# Shaping a nanobody against the chaperone SycN

SycN is a type III secretion chaperone from Gammaproteobacteria. The site studied here combined helices bearing aromatic and acidic side chains with neighbouring strands and loops.

Target sequence: MGIELVLDELAYLWGIPLSLEKGAIQIIGKDGSEWFLECPDDSGLLTIHTSLGLRPETVKEYQYWLSLNTNRSKLSFSWVGLQKGIVCLGVSLPSEFLDATLLSNLFDNLYELRENLIQH

Starting nanobody: DVQLVESGGGLVQPGGSLRLSCAASGDILSSRSVGWYRQAPGKQRELVATILKSGSTTYADSVKGRFTISRDNAKNTVYLQMNSLRPEDTAVYYCNAAASPLVPSENDYWGQGTLVTVSS

Folding the sequences together gives this model.
């Protein structure tokens, strides 16, 4: 019950419908960026992630992105990874501790971080 | 019955500067992300700059280094300082106050716009 209520409250705050379909929601940002919110049944874990649109090609580039995952001053609780060879940025946390305000703030923080990482 | 009012538009020569203001009739700018958008004739409205609730700023590539967004919570006003203006900056500029910098919403507040013309 908790996650659906949280998503209803977020939908009200944002003024758009938010409904899980097969444990996920796709959101298209104002800038055309693609965002995913995943909360699969029985996982108890909510994940928000987005693509940076960057494709590492060299060992040095892979090392850069991997090294960021231990850089707490830059990523804090966020992570970077590869999805089909493209860098993605995300955050994962237990769904039971969420409310709509925290979830909205997580999106804001990831948005800011995404912009910083792309412009780097 | 909260309203956003833009001002500061006008005619300016290339290379010139203008400062746009977005004043709110209620105290909504300190708790929302504020964006400046622009729309040239026959084109889609595009995001130009955003200031987040945290105070962090982001910019479209086309204006980086030339435009600066700032917020004065005491005056309930957000500014867009536009330097080194070019003819392609000619557009109607709109202020937007949103619950999220990411998600388009029916709950956003929009101003009526202020015209900026950059021409010899």
């Amino acid at each position: 019950m908790g996650i659906e209520l949280v998503l209803d409250e977020l939908a009200y705050l944002w003024g758009i419908p938010l409904s899980l379909e097969k444990g996920a929601i796709q959101i298209i940002g104002k800038d055309g960026s693609e965002w995913f919110l995943e909360c699969p049944d029985d996982s108890g874990l909510l994940t928000i992630h987005t693509s940076l649109g960057l494709r590492p090609e060299t060992v040095k580039e892979y090392q850069y992105w991997l090294s960021l995952n231990t850089n707490r001053s830059k990523l804090s609780f966020s992570w970077v990874g590869l999805q089909k060879g493209i860098v993605c940025l995300g955050v994962s946390l237990p769904s039971e501790f969420l409310d709509a305000t925290l979830l909205s703030n997580l999106f804001d923080n990831l948005y800011e971080l995404r912009e910083n990482l792309i412009q780097h | 019955d909260v309203q956003l009012v833009e001002s500061g538009g006008g005619l300016v020569q290339p290379g010139g500067s203008l400062r746009l203001s977005c004043a709110a009739s209620g105290d909504i700018l300190s708790s929302r992300s504020v964006g400046w958008y622009r729309q040239a004739p026959g084109k889609q409205r595009e995001l130009v700059a955003t200031i987040l609730k945290s105070g962090s700023t982001t910019y479209a590539d086309s204006v980086k280094g030339r435009f600066t967004i700032s917020r004065d919570n005491a005056k309930n006003t957000v500014y867009l300082q536009m330097n080194s203006l070019r003819p392609e900056d000619t557009a109607v500029y709109y202020c937007n106050a949103a619950a999220s910098p990411l998600v388009p919403s029916e709950n956003d507040y929009w101003g009526q716009g202020t015209l900026v013309t950059v021409s010899s």

All structures and outcomes were computed, and none was measured. Residues are numbered sequentially along each chain, not by an antibody scheme.

Initially, the binder's CDR3 loop lay against target residues including Trp14, Lys30 and Trp35, while CDR2 met the helix around Glu112. Each trial edited the incumbent, the best design so far, and edits were carried forward only where stated.

## The centre of CDR3 and its neighbours

Trial 1 made S100W, and predicted binding deteriorated. Binder Ser100 had rested against target Trp14 and hydrogen-bonded through its backbone to Lys30. The variant could not be placed reliably, so crowding by the large indole ring is only an inference.

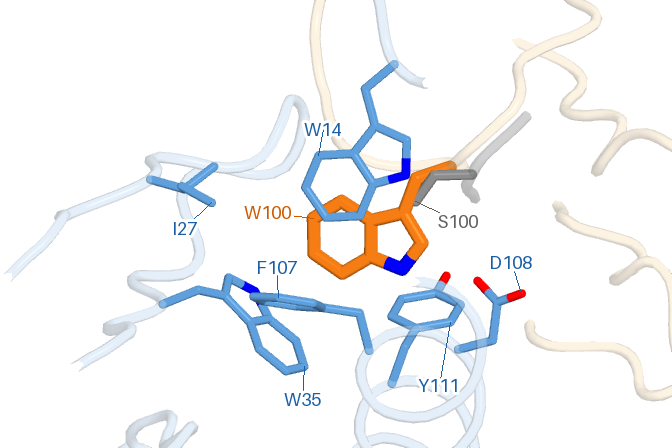
S100W near target Trp14, Phe107 and Asp108, with the old side chain gray, the new one orange and target residues blue. Dashes in these pictures mark polar contacts in a single prediction; the text goes by what most predictions agree on, which may be fewer bonds.

In trial 2, L102Y was detrimental to modelled binding. Binder Leu102 had nestled against target Gly29, Trp35 and Phe107, pairing its backbone with that of Lys30. No dependable pose emerged with tyrosine, whose long, polar-tipped ring may have fitted this hydrophobic pocket poorly.

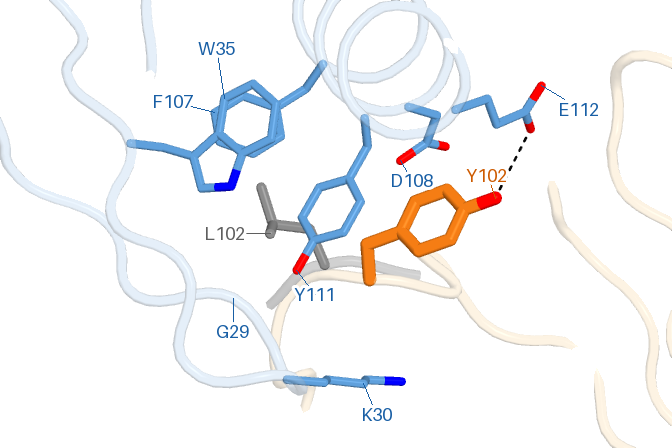
L102Y with target Gly29, Lys30, Trp35 and Phe107.

Trial 3 combined P101F and L102M, and the prediction was weaker binding than the incumbent's. Binder Pro101 had touched target Asp108 and Tyr111, beside the leucine's pocket. The new arrangement was uncertain, and this trial could not apportion the loss.

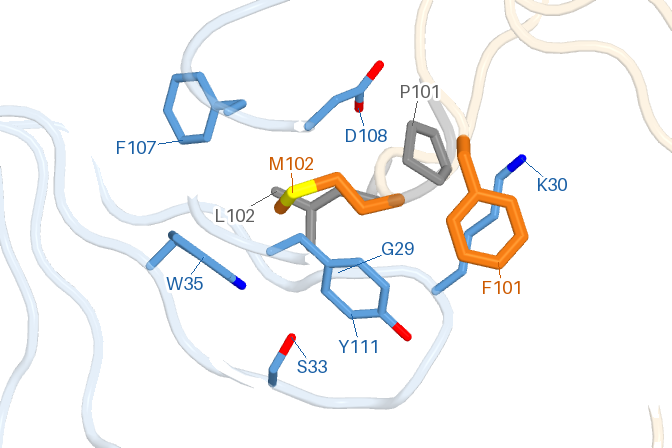
P101F and L102M with target Trp35, Phe107, Asp108 and Tyr111.

After K53Q and A99G in trial 4, computed binding deteriorated. Glutamine lacked the charge behind binder Lys53's salt bridge to target Asp108, and glycine lacked the methyl group of binder Ala99, which had met target Leu13. Either could have mattered, but there was no trustworthy pose to inspect.

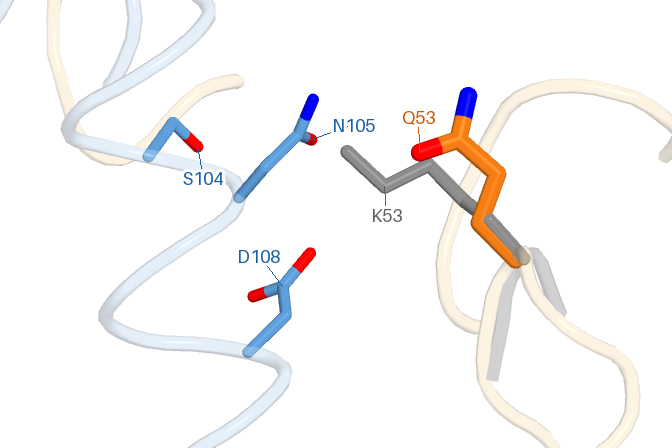
K53Q, with the variant laid onto the earlier design's pose, near target Ser104, Asn105 and Asp108.

Trial 5 made P101F alone, which was detrimental as far as predicted binding went. Phenylalanine therefore did harm without the methionine edit. The binder's placement was again unresolved, but the ring plausibly needed more room than target Asp108 and Tyr111 allowed.

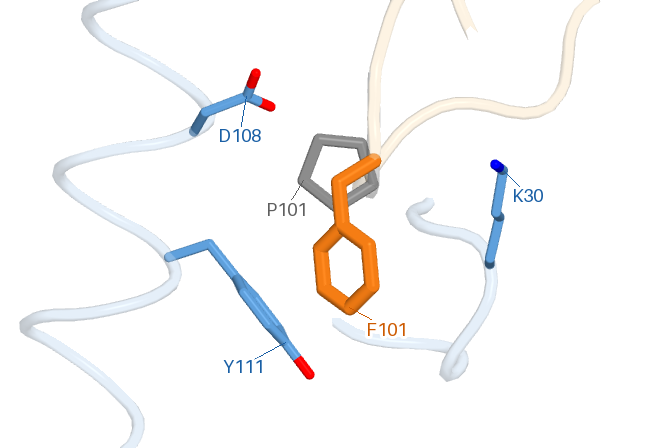
P101F with target Lys30, Asp108 and Tyr111.

For A99P in trial 6, the prediction was improved binding, and the edit was kept. Proline retained alanine's contact with target Leu13 and also reached Trp14. Binder Pro104 gained target Gly29, and binder Asn107 bonded to the target's Leu13 backbone, although binder Thr58 left target Glu115. Proline may have both added nonpolar surface and steadied the loop.

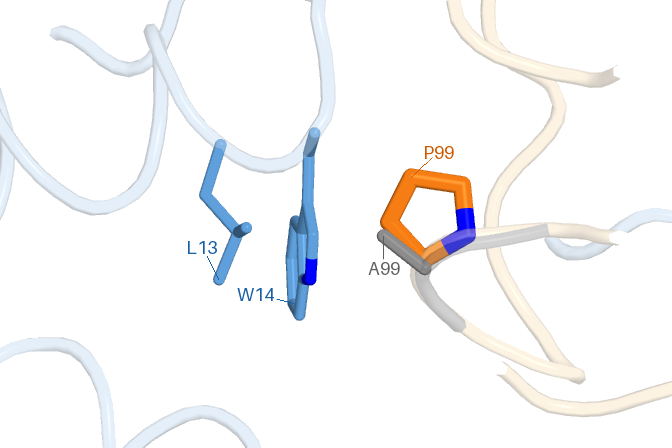
A99P with target Leu13 and Trp14.

Trial 7 introduced P101K, and modelled binding deteriorated sharply. Lysine might seem a natural partner for target Asp108, yet proline's packing there gave way to no reliable pose. Its length, or repulsion from target Lys30, may have outweighed any attraction.

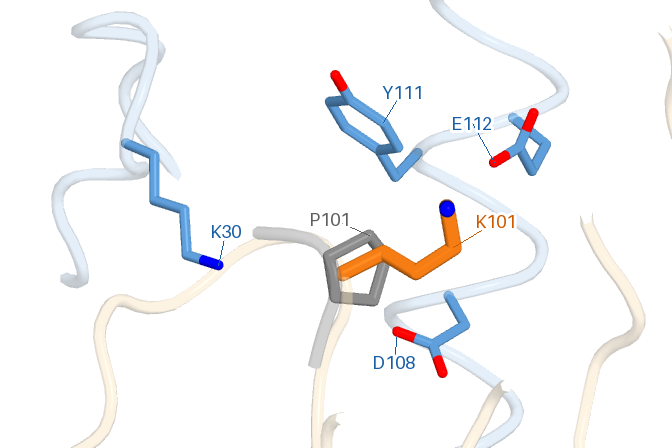
P101K with target Lys30, Asp108, Tyr111 and Glu112.

In trial 8, L102I was highly beneficial to predicted binding and joined the incumbent. Isoleucine kept the backbone bond to target Lys30 and the packing against Trp35, Phe107 and Tyr111, giving up Gly29. Binder Leu52 and Thr58 regained target Tyr111 and Glu115, respectively. Branching nearer the backbone may have suited the aromatic pocket, though the contacts hardly explain so large a gain.

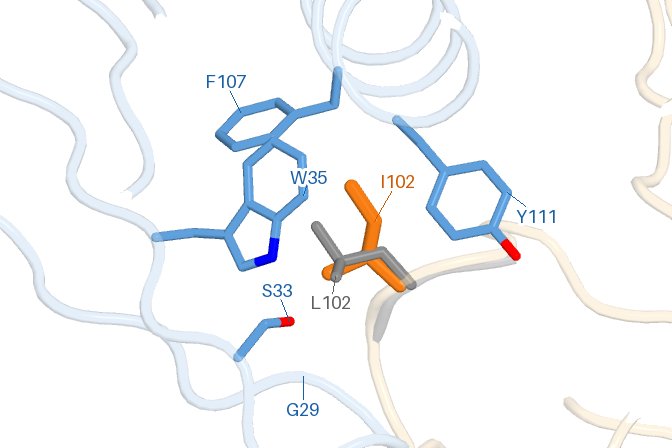
L102I with target Gly29, Trp35, Phe107 and Tyr111.

Trial 9 made S100R, and the call was much weaker predicted binding. Serine's contacts with target Trp14 and Lys30 could no longer be confirmed, because the pose was uncertain. Arginine and tryptophan differ chemically but are both large, suggesting a size limit.

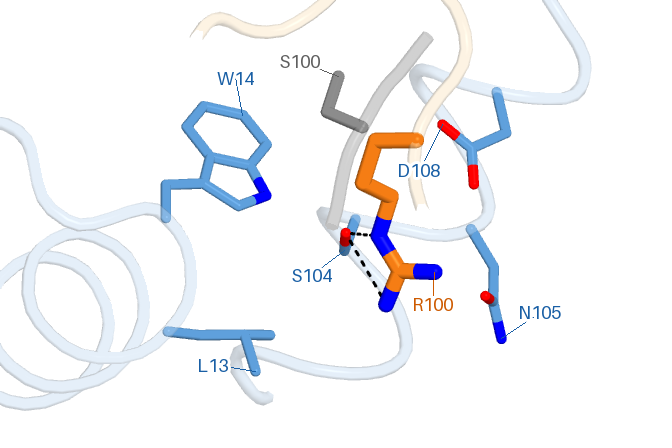
S100R with target Leu13, Trp14 and Asp108.

## The target loop after Trp14

With S105Y in trial 10, computed binding deteriorated greatly. Binder Ser105 had hydrogen-bonded to the backbone of target Trp14, whereas tyrosine found no lasting contact. Both carry a hydroxyl, but tyrosine probably held it too far out to make that bond.

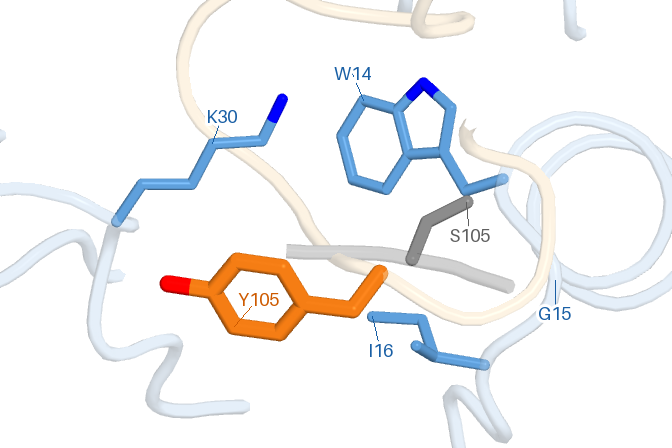
S105Y with target Trp14, Gly15, Ile16 and Lys30.

## CDR2 and the acidic helix

Trial 11's edit, K53L, was detrimental to expected binding. The salt bridge to target Asp108 disappeared, and leucine had no stable partner. CDR3 contacts shifted too, with binder Ile102 trading target Phe107 for Gly29 and Asp31. A nonpolar side chain seemed ill suited to this polar patch.

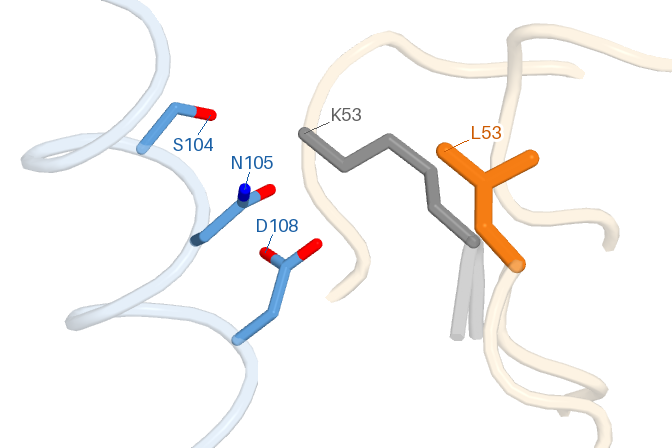
K53L with target Ser104, Asn105 and Asp108.

Trial 12 made T58V, which was predicted to bind better than the incumbent and was retained. Valine replaced threonine's hydroxyl with a methyl, keeping target Glu112 and Glu115 while adding Tyr111. It probably suited the aromatic ring and the glutamates' carbon stems. Elsewhere, binder Val103 gained target Ile27, and binder Ile102 exchanged target Phe107 for Gly29.

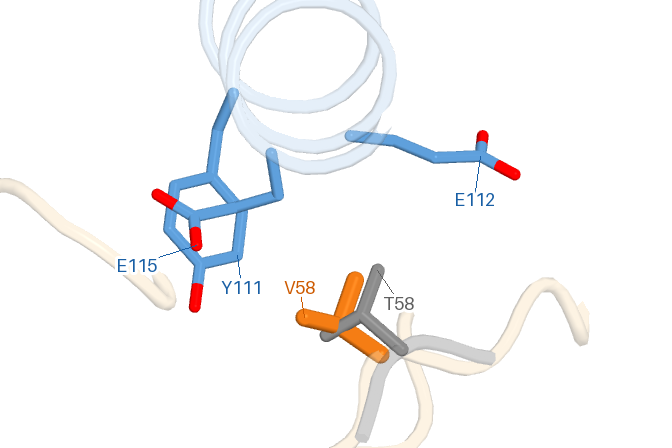
T58V with target Tyr111, Glu112 and Glu115.

After V58I in trial 13, modelled binding remained comparable, so valine stayed. Isoleucine touched the same target residues, while binder Leu52 lost target Tyr111 and binder Tyr59 lost its backbone bond to target Gln119. The extra carbon brought no evident advantage.

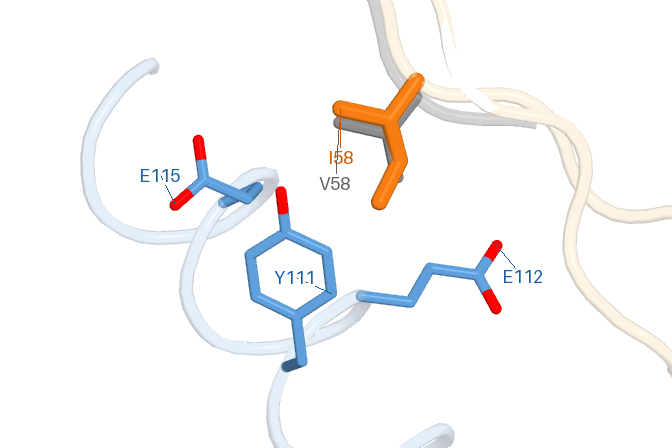
V58I with target Tyr111, Glu112 and Glu115.

## Along the length of CDR3

Trial 14 paired P101A with E106P, a combination beneficial to predicted binding, and both were kept. Binder Ala101 still met target Tyr111 and made a backbone hydrogen bond to Asp108, plausibly using the amide hydrogen that proline lacks. Binder Pro106 settled against target Gly15, which glutamate had only grazed.

Binder Ser33 and Ser100 also gained hydrogen bonds to target Asp108, as did binder Lys53 to target Asn105. Some contacts lapsed, including binder Pro99 with target Trp14. The richer polar network may explain the gain, but neither edit was tested alone.

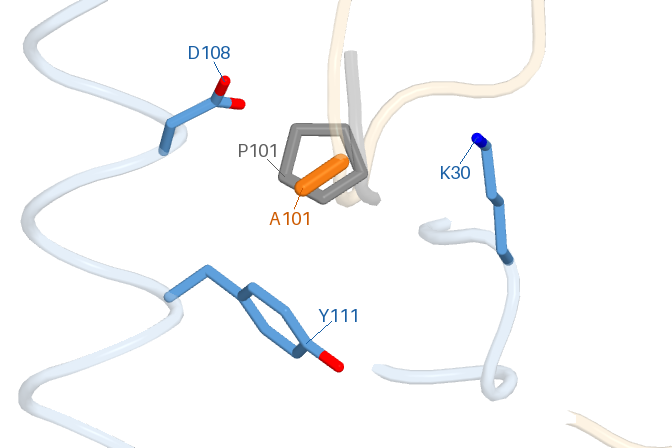
P101A with target Lys30, Asp108 and Tyr111.

For N107R in trial 15, the prediction was essentially unchanged binding, and asparagine stayed. Binder Asn107 had bonded to the backbones of target Tyr12 and Leu13. Arginine kept the former bond and lay against Tyr12 and Gly15, apparently an even exchange.

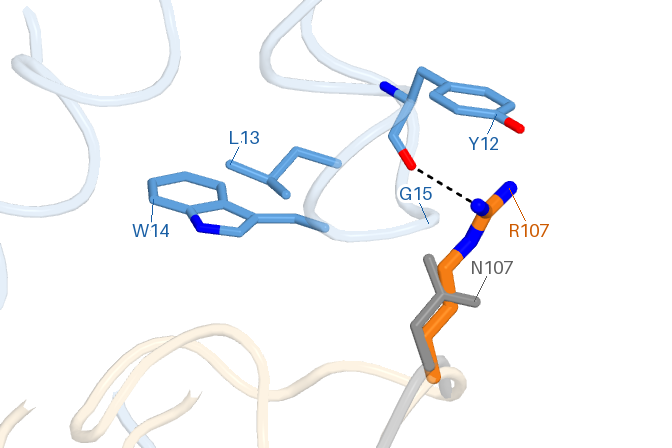
N107R with target Tyr12, Leu13, Trp14 and Gly15.

Trial 16 made the reversion I102L, and computed binding deteriorated. In this incumbent, binder Ile102 again reached target Phe107. Leucine preserved its other contacts, but both it and binder Val103 lost that ring, supporting the idea that side-chain shape mattered here.

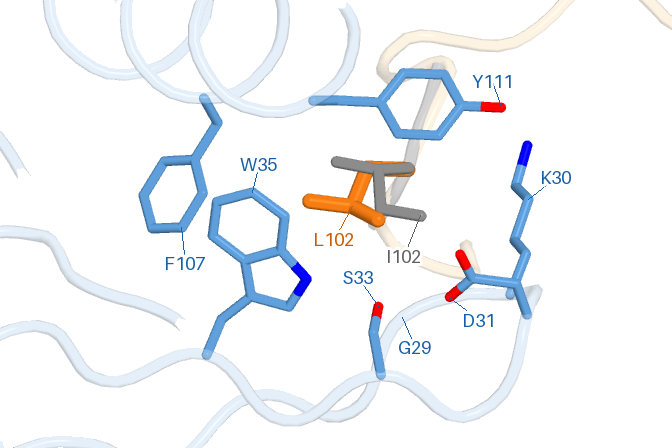
I102L with target Gly29, Trp35, Phe107 and Tyr111.

Trial 17 repeated S100W on the current incumbent, where it was strongly detrimental to predicted binding. Tryptophan kept the backbone bond to target Lys30 and spread across Leu13, Trp14, Ser104 and Asp108. However, target Asp108 lost its hydrogen bonds from binder Ser100 and Ser33, and target Asn105 lost its bond from binder Lys53. Added packing and a salt bridge from the binder's own Asp108 to target Lys30 apparently could not repay that disruption.

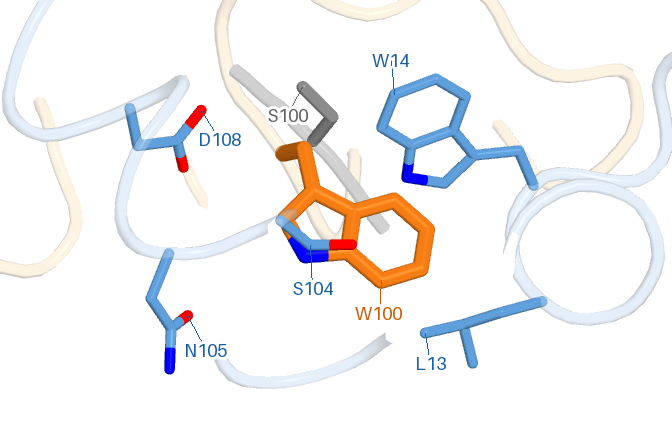
S100W with target Leu13, Trp14, Ser104, Asn105 and Asp108.

## The interface as a whole

The best design came from trial 14 and carried T58V, A99P, P101A, L102I and E106P. It was predicted to bind far better than the start, with a confidently modelled interface.

Final sequence: DVQLVESGGGLVQPGGSLRLSCAASGDILSSRSVGWYRQAPGKQRELVATILKSGSTVYADSVKGRFTISRDNAKNTVYLQMNSLRPEDTAVYYCNAAPSAIVPSPNDYWGQGTLVTVSS

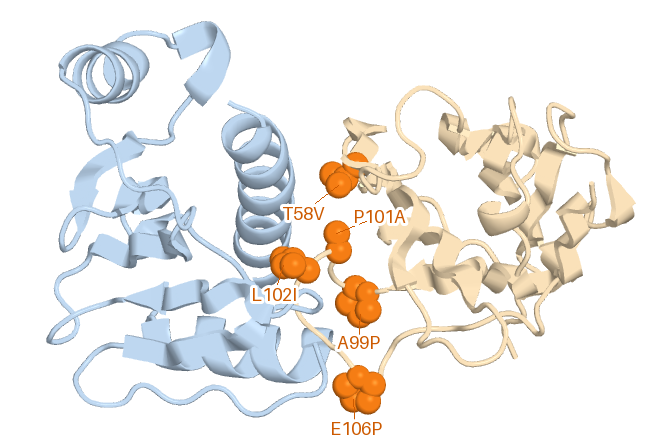
The final complex, with the target pale blue, the binder pale orange and side chains that differ from the start as orange spheres.

The predictions favored a compact CDR3 at the heart of the interface. Binder position 102 preferred isoleucine to leucine against target Trp35, Phe107 and Tyr111, with its backbone bonded to Lys30. Small serines suited binder positions 100 and 105, bonding to target Asp108 and the Trp14 backbone, respectively. Proline was favored at binder position 99, while Ala101 and Pro106 were supported only as a pair.

In CDR2, the predictions favored lysine at position 53, near target Asn105 and Asp108, and a branched nonpolar residue at 58, where valine was sufficient. They disfavored leucine at binder position 53, tyrosine at 102 and the bulky replacements tried at 100, 101 and 105, where preserving fit and hydrogen bonds appeared to matter more than adding surface.